User: The target is an archaeal Trm112p-like protein, with this sequence: MMFRLMDLLACPICKSFPLKLLIFKKGESRKVGKPPKCEEYCGYDGKSVSELDRLHCDICAKVEIIDGMLICPSCGRWYPIEEEIPRMMPDEFREKDEELKFLKKHASAIPSEILMNGKPFHL

The starting binder is a nanobody, numbered sequentially along the chain: QVQLQESGGGLVQAGGSLTLSCAVSGLTFEVWDMGWFRQAPGKEREFVAAINWDGDRTYYTDSVKGRFTISRDNAKNTVFLQMNSLKPEDTAVYYCAAKPYYYGYNYDPRVNYDYWGQGTQVTVSS

Modelled complex:
Amino acid sequence: MMFRLMDLLACPICKSFPLKLLIFKKGESRKVGKPPKCEEYCGYDGKSVSELDRLHCDICAKVEIIDGMLICPSCGRWYPIEEEIPRMMPDEFREKDEELKFLKKHASAIPSEILMNGKPFHL
Amino acid sequence: QVQLQESGGGLVQAGGSLTLSCAVSGLTFEVWDMGWFRQAPGKEREFVAAINWDGDRTYYTDSVKGRFTISRDNAKNTVFLQMNSLKPEDTAVYYCAAKPYYYGYNYDPRVNYDYWGQGTQVTVSS
């Protein structure tokens, strides 16, 4: 997942935008060329585009988010980023056993509040 | 199990130096921000310094700027506080702490720490 995708993603349940991001693992992007410009939200700097004096798109475009978590600031639901893929599914399409495996796998990188009290799944 | 273990405290004369270390286990250290706090007897715990997860941003309380330096070694899962030009008012129990870094939050280096060490005593004699 690229930071650019933060300008496009909203909570599938409450439609809140932008989402919050935790990174568990990052690497170098293998994509070439310029990504589309962010319109509303800069995921790299964590701010609205209108609030930024300078954009860091050259640096931002070099980063691949391998593993991480997206968090809705409104309802508190978390969504996994696994092997570069964000899994933005409504609760009815999420399997509890697989979601708990993700939490266990990344437990040392996940805040304790999410591990113990996270929505829709926690340990 | 998450553990933060401070070391390097002790007794030192005013004007002297100490290096504190904090060894971290049970976390993916390279994605956590680290901080140092201190608590003198009869006072509230106060923020001293913080360093972000990749080490490119540091923060200090005003009373320690220019005297203290925070650093980290992600290969050793360790955060350090180099304390120079020590004063008697630096006498306290020093705590290491860890917090997650969220993109898209208003960042305050002084708050929202999830994990804390047991503390190490620093005593500065006049």

What site does it cover?

Model: In the model, binder loop CDR3 lies against the target strand from Lys20 to Lys26, while CDR1 reaches target Phe24 and a neighbouring patch around Ser108 and Ala109. Nothing here is measured; all structures and effects are predicted. Each variant mutates the binder and is compared with the parent sequence, meaning the best design so far.

User: How does p.Asp114Glu affect the thermodynamic favourability of binding?

Model: It is predicted to go up. In CDR3, Asp114 hydrogen-bonds to the backbone of target Ser112. Glutamate keeps that bond, adds one to the serine side chain and rests against target Pro111 and Ser112. Its extra methylene probably supplies the reach without altering the charge. This variant becomes the parent sequence.

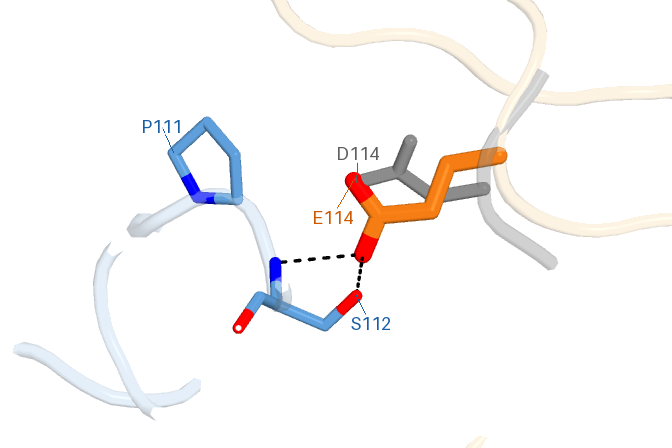
p.Asp114Glu beside target Pro111 and Ser112, with the old side chain gray, the new one orange and target residues blue. The close-ups each come from a single predicted structure, whose polar contacts are dashed; the description keeps to bonds found in a majority of the models.

User: Does p.Tyr103Met/p.Tyr105Phe tend to improve or spoil binding?

Model: It is predicted to spoil it badly. In CDR3, Tyr103 nestles among target Phe3, Leu21, Ile23 and Tyr44 and shares a backbone hydrogen bond with Leu21, while binder Tyr105 meets target Lys20. The variant cannot be placed reliably. Losing the ring at 103 may matter, but neither mutation is tested alone, and both are dropped.

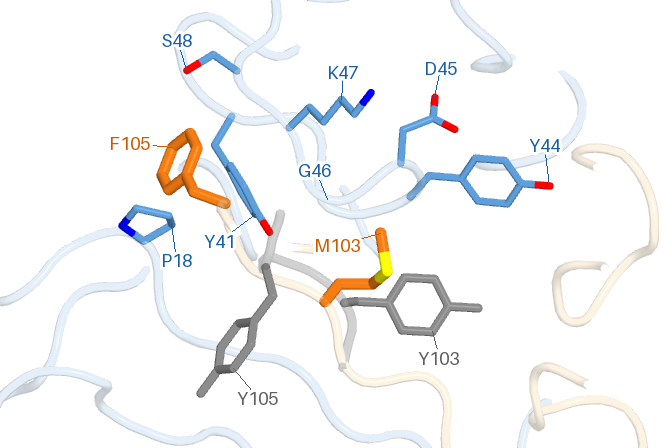
p.Tyr103Met/p.Tyr105Phe, with target residues including Pro18, Tyr41 and Tyr44.

User: True or false: p.Thr28Lys/p.Tyr105His strengthens binding.

Model: True, predicted binding improves. In CDR1, Lys28 gives up threonine's side-chain hydrogen bond to target Ser108, keeps the backbone one and reaches the backbone of target Phe24, a plausible benefit of a long, amine-tipped side chain. Binder His105 still meets target Lys20, and binder Trp53 gains contact with target Ile23. The mutations' contributions cannot be separated, and both are carried forward.

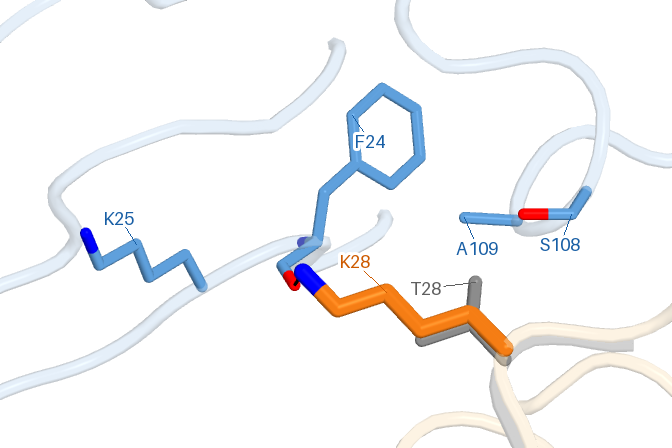
p.Thr28Lys, with target Phe24, Lys25, Ser108 and Ala109.

User: Classify binding after p.Gly104Tyr as increased, decreased or unchanged.

Model: Greatly decreased, by prediction. Gly104 in CDR3 only grazes its target neighbours, among them Met6, Leu19, Tyr41 and Gly46. With tyrosine, no dependable binding arrangement emerges, perhaps because this version of the loop cannot accommodate a large ring. The parent sequence stands.

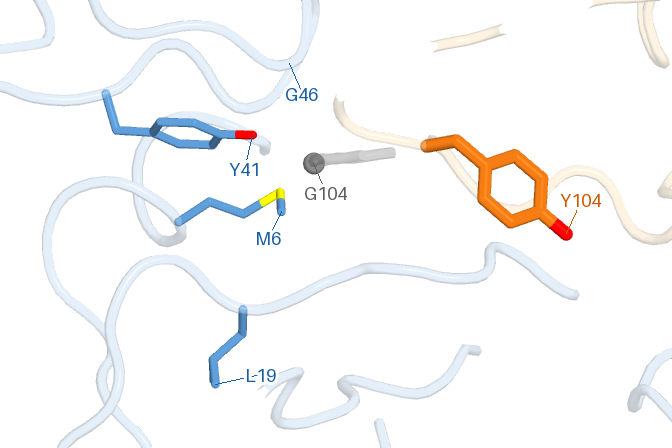
p.Gly104Tyr laid onto the earlier design's pose, with target Met6, Leu19, Tyr41 and Gly46.

User: After p.Val31Ile, does the nanobody bind more or less avidly?

Model: Far less avidly, the prediction suggests. Val31 in CDR1 sits against target Phe24 and Ala109. Isoleucine adds only one carbon, yet leaves the binder's placement uncertain. The space may be too snug for it, and valine stays.

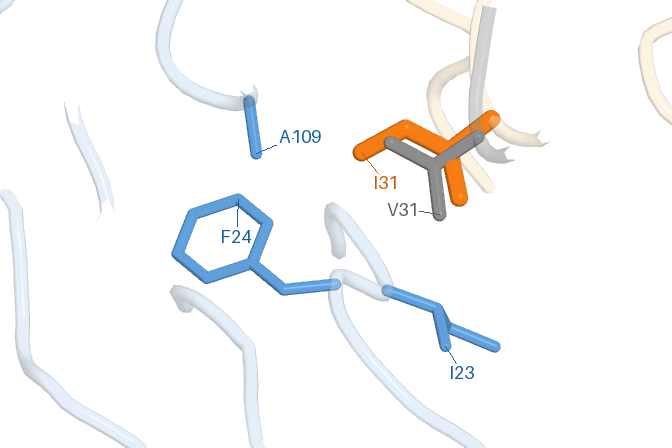
p.Val31Ile, with target Ile23, Phe24 and Ala109.

User: Might p.Tyr101Asn be expected to bind more poorly?

Model: No, it is expected to bind better. Tyr101 in CDR3 merely brushes target Leu21 and Leu22, whereas asparagine hydrogen-bonds to the backbone of target Ile23. A short amide seems well suited to the strand's polar backbone. Binder Tyr102 also gains contact with target Pro111, though binder His105 loses target Lys20. Asn101 joins the parent sequence.

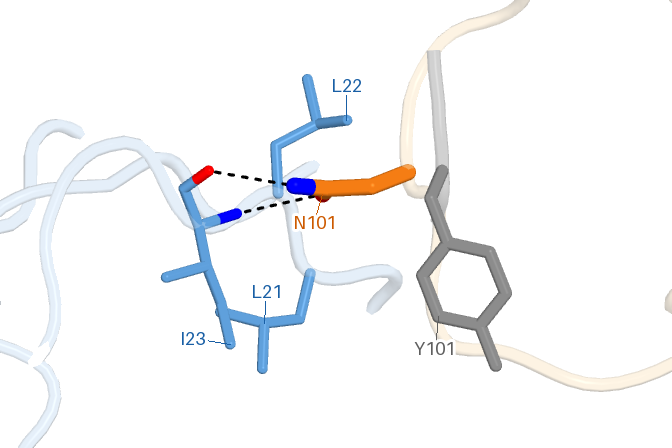
p.Tyr101Asn, with target Leu21, Leu22 and Ile23.

User: What happens to the favourability of binding with p.Val31Lys/p.Asn101Phe?

Model: It is computed to fall steeply. With no trustworthy placement, the new contacts are unknown. Lysine brings charge to a position that faced nonpolar target Phe24 and Ala109, and phenylalanine cannot make asparagine's hydrogen bond to target Ile23. Either could be responsible, and neither is kept.

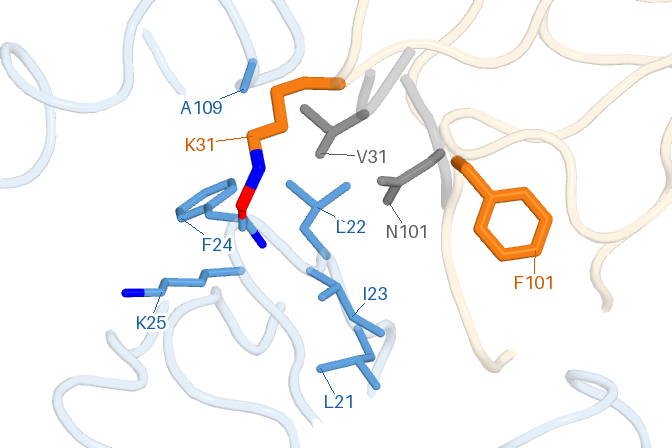
p.Val31Lys/p.Asn101Phe, with target Leu21 through Lys25 and Ala109.

User: Would p.Gly26Ser improve binding or spoil it?

Model: It seems to do neither in the prediction. Glycine and serine at this CDR1 position both only skim target Ser108, so the added hydroxyl apparently finds little to do. The parent sequence keeps glycine.

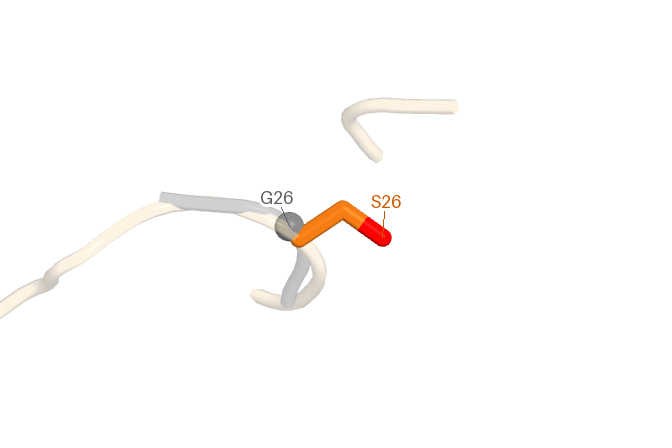
p.Gly26Ser, with no target residue close enough to be drawn.

User: True or false: p.Lys28Thr/p.Asp54Gly makes binding stronger.

Model: False, predicted binding gets weaker. Binder Thr28 recovers its side-chain hydrogen bond to target Ser108 but does not reach target Phe24. In CDR2, Gly54 loses the salt bridge that aspartate makes with target Lys26. Either lost polar link could explain the decline, so Lys28 and Asp54 remain.

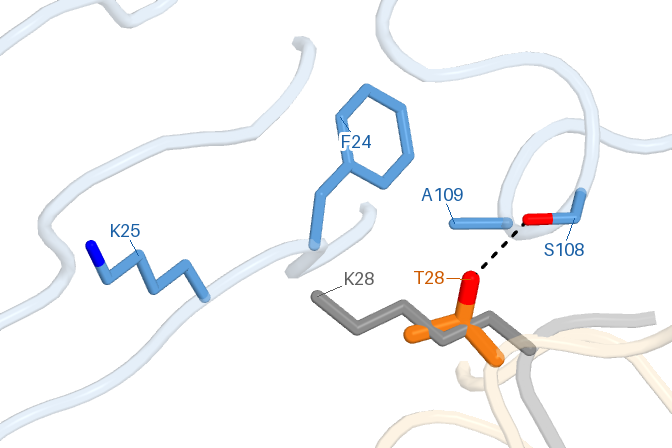
p.Lys28Thr, with target Phe24, Lys25, Ser108 and Ala109.

User: Is binding increased, decreased or unchanged by p.Asn101Val?

Model: Sharply decreased in the model. Valine has no polar side-chain group to bond with the backbone of target Ile23, and hardly meets target Leu21 and Leu22. Binder Val31 gains contact with target Ile23, but binder Trp32 loses target Ile110. The missing hydrogen bond probably contributes, and asparagine stays.

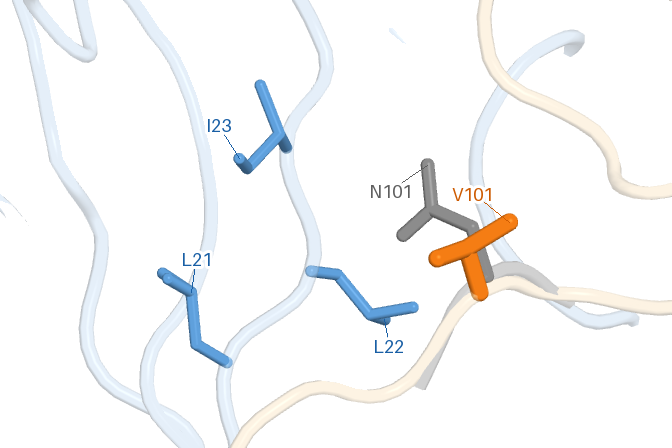
p.Asn101Val, with target Leu21, Leu22 and Ile23.

User: Does p.Leu27Pro/p.Lys28Ser bind more or less avidly?

Model: Less avidly, as modelled. In CDR1, Pro27 makes fuller contact with target Ser108 than leucine does. Binder Ser28 hydrogen-bonds to that serine, but the backbone pairing with it disappears, as does the bond to target Phe24. Binder Trp32 also loses target Ile110. Proline's rigidity or serine's shortness may be the cause, and both mutations are dropped.

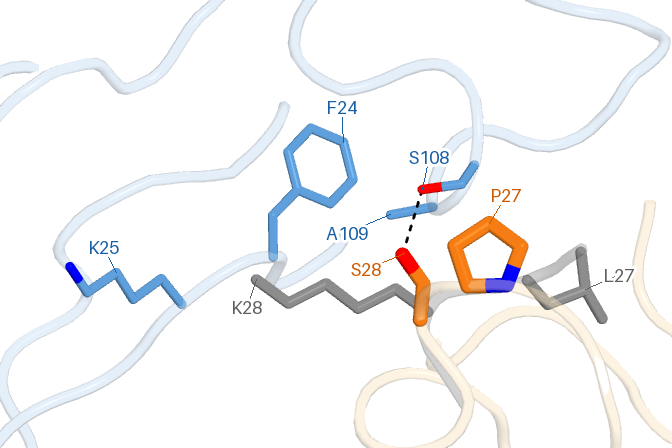
p.Leu27Pro/p.Lys28Ser, with target Phe24, Lys25, Ser108 and Ala109.

User: Should I expect poorer binding from p.Tyr102His?

Model: Yes, much poorer binding is expected. Tyr102 in CDR3 spans target Lys20, Leu22, Ile71 and Pro111, while histidine retains only Lys20. The smaller, more polar ring seems unable to cover this largely hydrophobic patch, so tyrosine is retained.

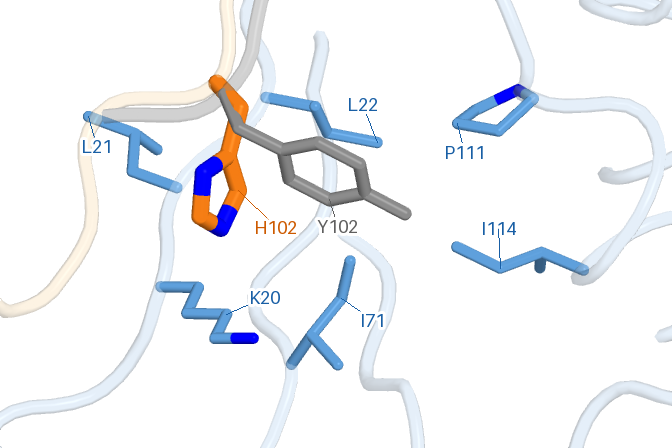
p.Tyr102His, with target residues including Lys20, Leu22, Ile71 and Pro111.

User: How does the favourability of binding respond to p.Gly104Tyr/p.His105Tyr?

Model: It is predicted to rise. Two CDR3 residues with only glancing contacts give way to well-engaged rings. Binder Tyr104 lies against target Pro18, Leu19, Lys20 and Pro73. Binder Tyr105 meets target Pro18, Tyr41 and Lys47 and hydrogen-bonds to target Ser48.

The earlier p.Gly104Tyr variant, which fares badly, has His105 and Tyr101, whereas this one has Tyr105 and Asn101. Either difference might let the loop seat the ring, so a mutation's value can depend on its neighbours. Both tyrosines enter the parent sequence.

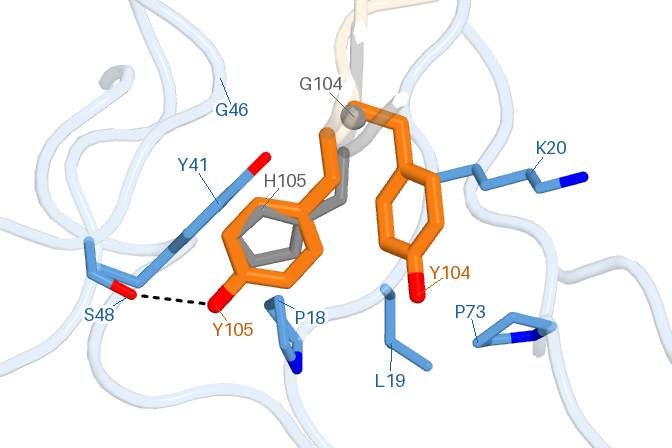
p.Gly104Tyr/p.His105Tyr, with target residues including Pro18, Lys20, Tyr41, Ser48 and Pro73.

User: Does p.Pro100Phe tend to help or harm binding?

Model: It is predicted to harm it severely. Pro100 in CDR3 rests on target Pro111. Phenylalanine also covers target Ala109 and Ile110, but binder Lys28 loses its backbone bond to target Ser108 and its packing against Ser108 and Ala109. The bulky ring may gain its contacts by displacing CDR1. Proline stays.

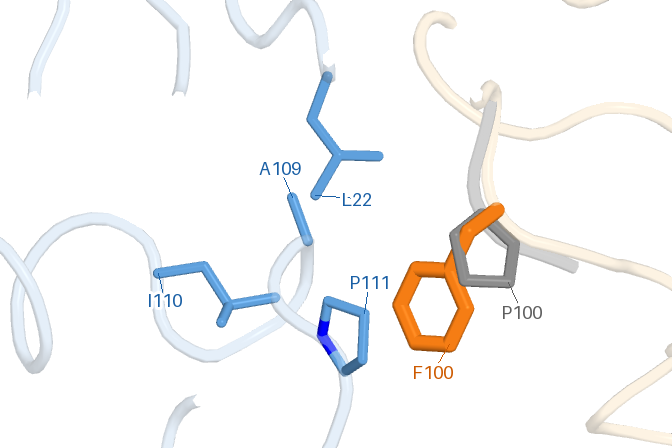
p.Pro100Phe, with target Leu22, Ala109, Ile110 and Pro111.

User: True or false: p.Tyr103Arg/p.Tyr104Asn tightens binding.

Model: False, computed binding is far weaker. Binder Arg103 holds on to target Leu21 and adds hydrogen bonds to target Tyr41 and Tyr44, but loses the ring's packing against Phe3, Ile23 and Tyr44. Binder Asn104 keeps only target Lys20, and binder Asn101 and Tyr105 shed contacts too. The new polar bonds apparently cannot replace two aromatic surfaces, and the parent sequence stands.

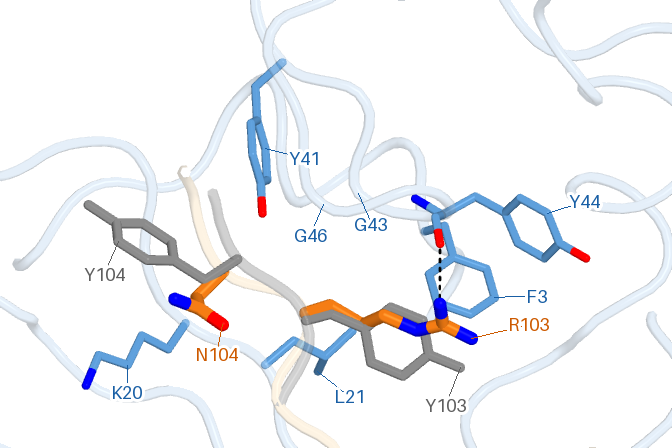
p.Tyr103Arg/p.Tyr104Asn, with target residues including Phe3, Lys20, Leu21, Tyr41 and Tyr44.

User: How would you classify binding with p.Tyr103Phe/p.Tyr105Asn: increased, decreased or unchanged?

Model: Decreased, according to the prediction. Binder Phe103 preserves tyrosine's contacts except with target Tyr44. Binder Asn105 trades ring packing and the bond to target Ser48 for a backbone bond with target Gly46. Binder Asn101 also loses target Ile23, and binder Tyr104 loses target Pro18, suggesting a wider shift of the loop. Neither mutation can be singled out, and neither is kept.

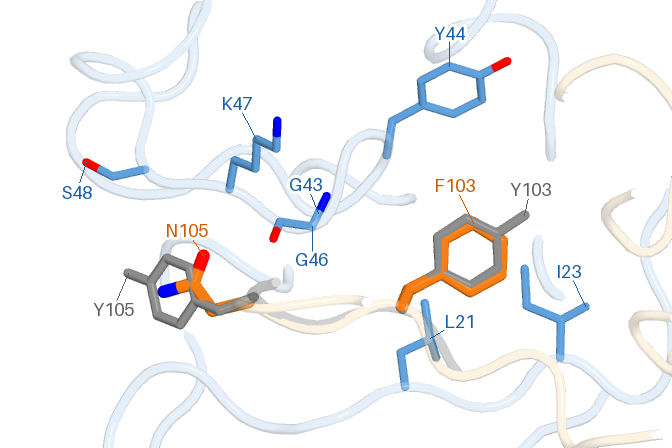
p.Tyr103Phe/p.Tyr105Asn, with target residues including Leu21, Ile23, Tyr44, Gly46 and Ser48.

User: With p.Asn101Met/p.Tyr104Asp, is binding more or less avid?

Model: Much less avid in the model. Binder Met101 loses the hold on target Ile23. Binder Asp104 retains only target Lys20, its charge probably ill suited to the nearby prolines and leucine. Binder Tyr105 gains target Glu51 but leaves Pro18 and Tyr41, and binder Trp32 loses target Ile110. Both mutations may contribute, and both are discarded.

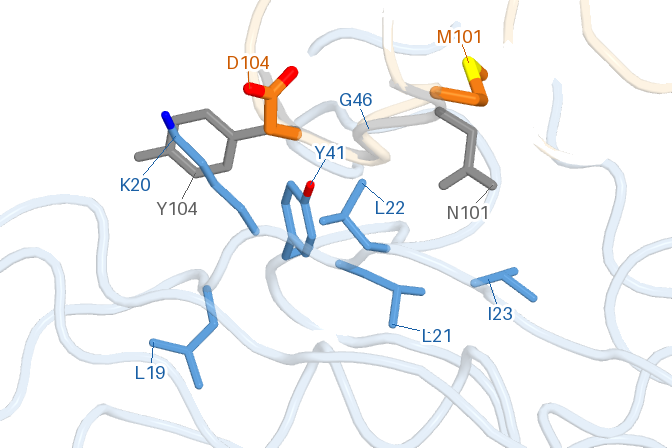
p.Asn101Met/p.Tyr104Asp, with target Leu19 through Ile23, Tyr41 and Gly46.

User: Might p.Asn101Gly bind more poorly?

Model: Yes, poorer binding is expected. Glycine loses both the hydrogen bond and the packing with target Ile23. Binder Tyr105 and Asn106 gain backbone bonds to target Tyr41 and Gly46 respectively, but binder Tyr104 leaves target Pro18, Leu19 and Pro73. Asparagine may therefore help position the loop, and it stays.

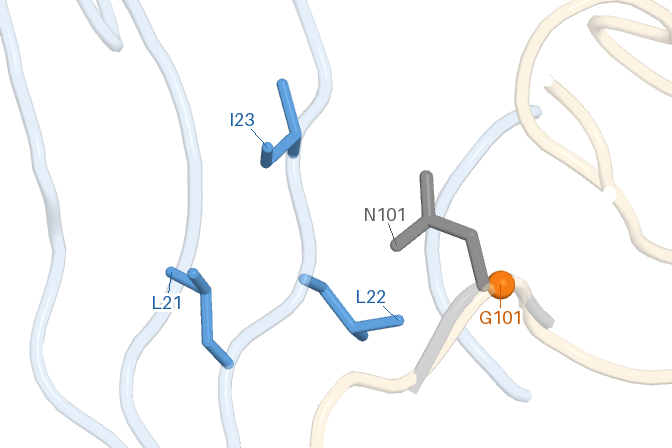
p.Asn101Gly, with target Leu21, Leu22 and Ile23.

User: Which design is best overall?

Model: The one carrying p.Thr28Lys/p.Tyr101Asn/p.Gly104Tyr/p.Asp114Glu, with position 105 back at its original tyrosine. Its interface is modelled with confidence, and it is predicted to bind far better than the starting design. Its sequence is: QVQLQESGGGLVQAGGSLTLSCAVSGLKFEVWDMGWFRQAPGKEREFVAAINWDGDRTYYTDSVKGRFTISRDNAKNTVFLQMNSLKPEDTAVYYCAAKPNYYYYNYDPRVNYEYWGQGTQVTVSS

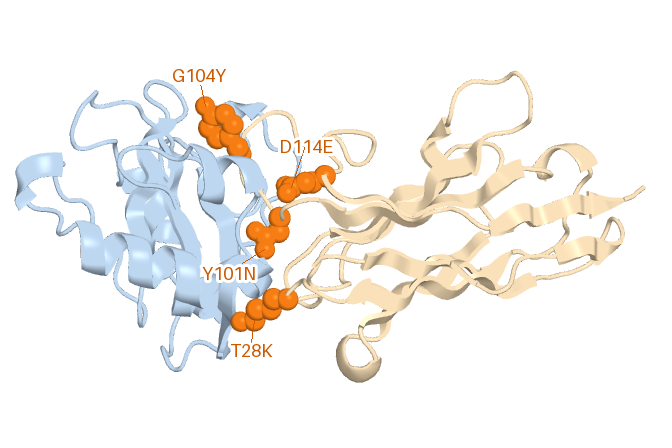
The whole final complex, with the target pale blue, the binder pale orange and side chains that differ from the start as orange spheres.

User: What does this target want from a binder?

Model: The predictions favour a run of tyrosines at binder positions 102 to 105, covering the target's strand and adjoining loops, with Tyr104 beneficial only in the variant that also has Asn101 and Tyr105. At 101 they favour a short amide that bonds to the backbone of target Ile23, over tyrosine, valine or glycine.

Around that core, they favour Glu114 reaching target Ser112, and compact Val31 and Pro100 against nonpolar surfaces. Binder Lys28 bonding to target Phe24 and binder Asp54 pairing with target Lys26 also look useful, although neither is tested alone. They argue against adding bulk at 31 or 100, removing the amide at 101, or exchanging the CDR3 rings for smaller polar or charged side chains.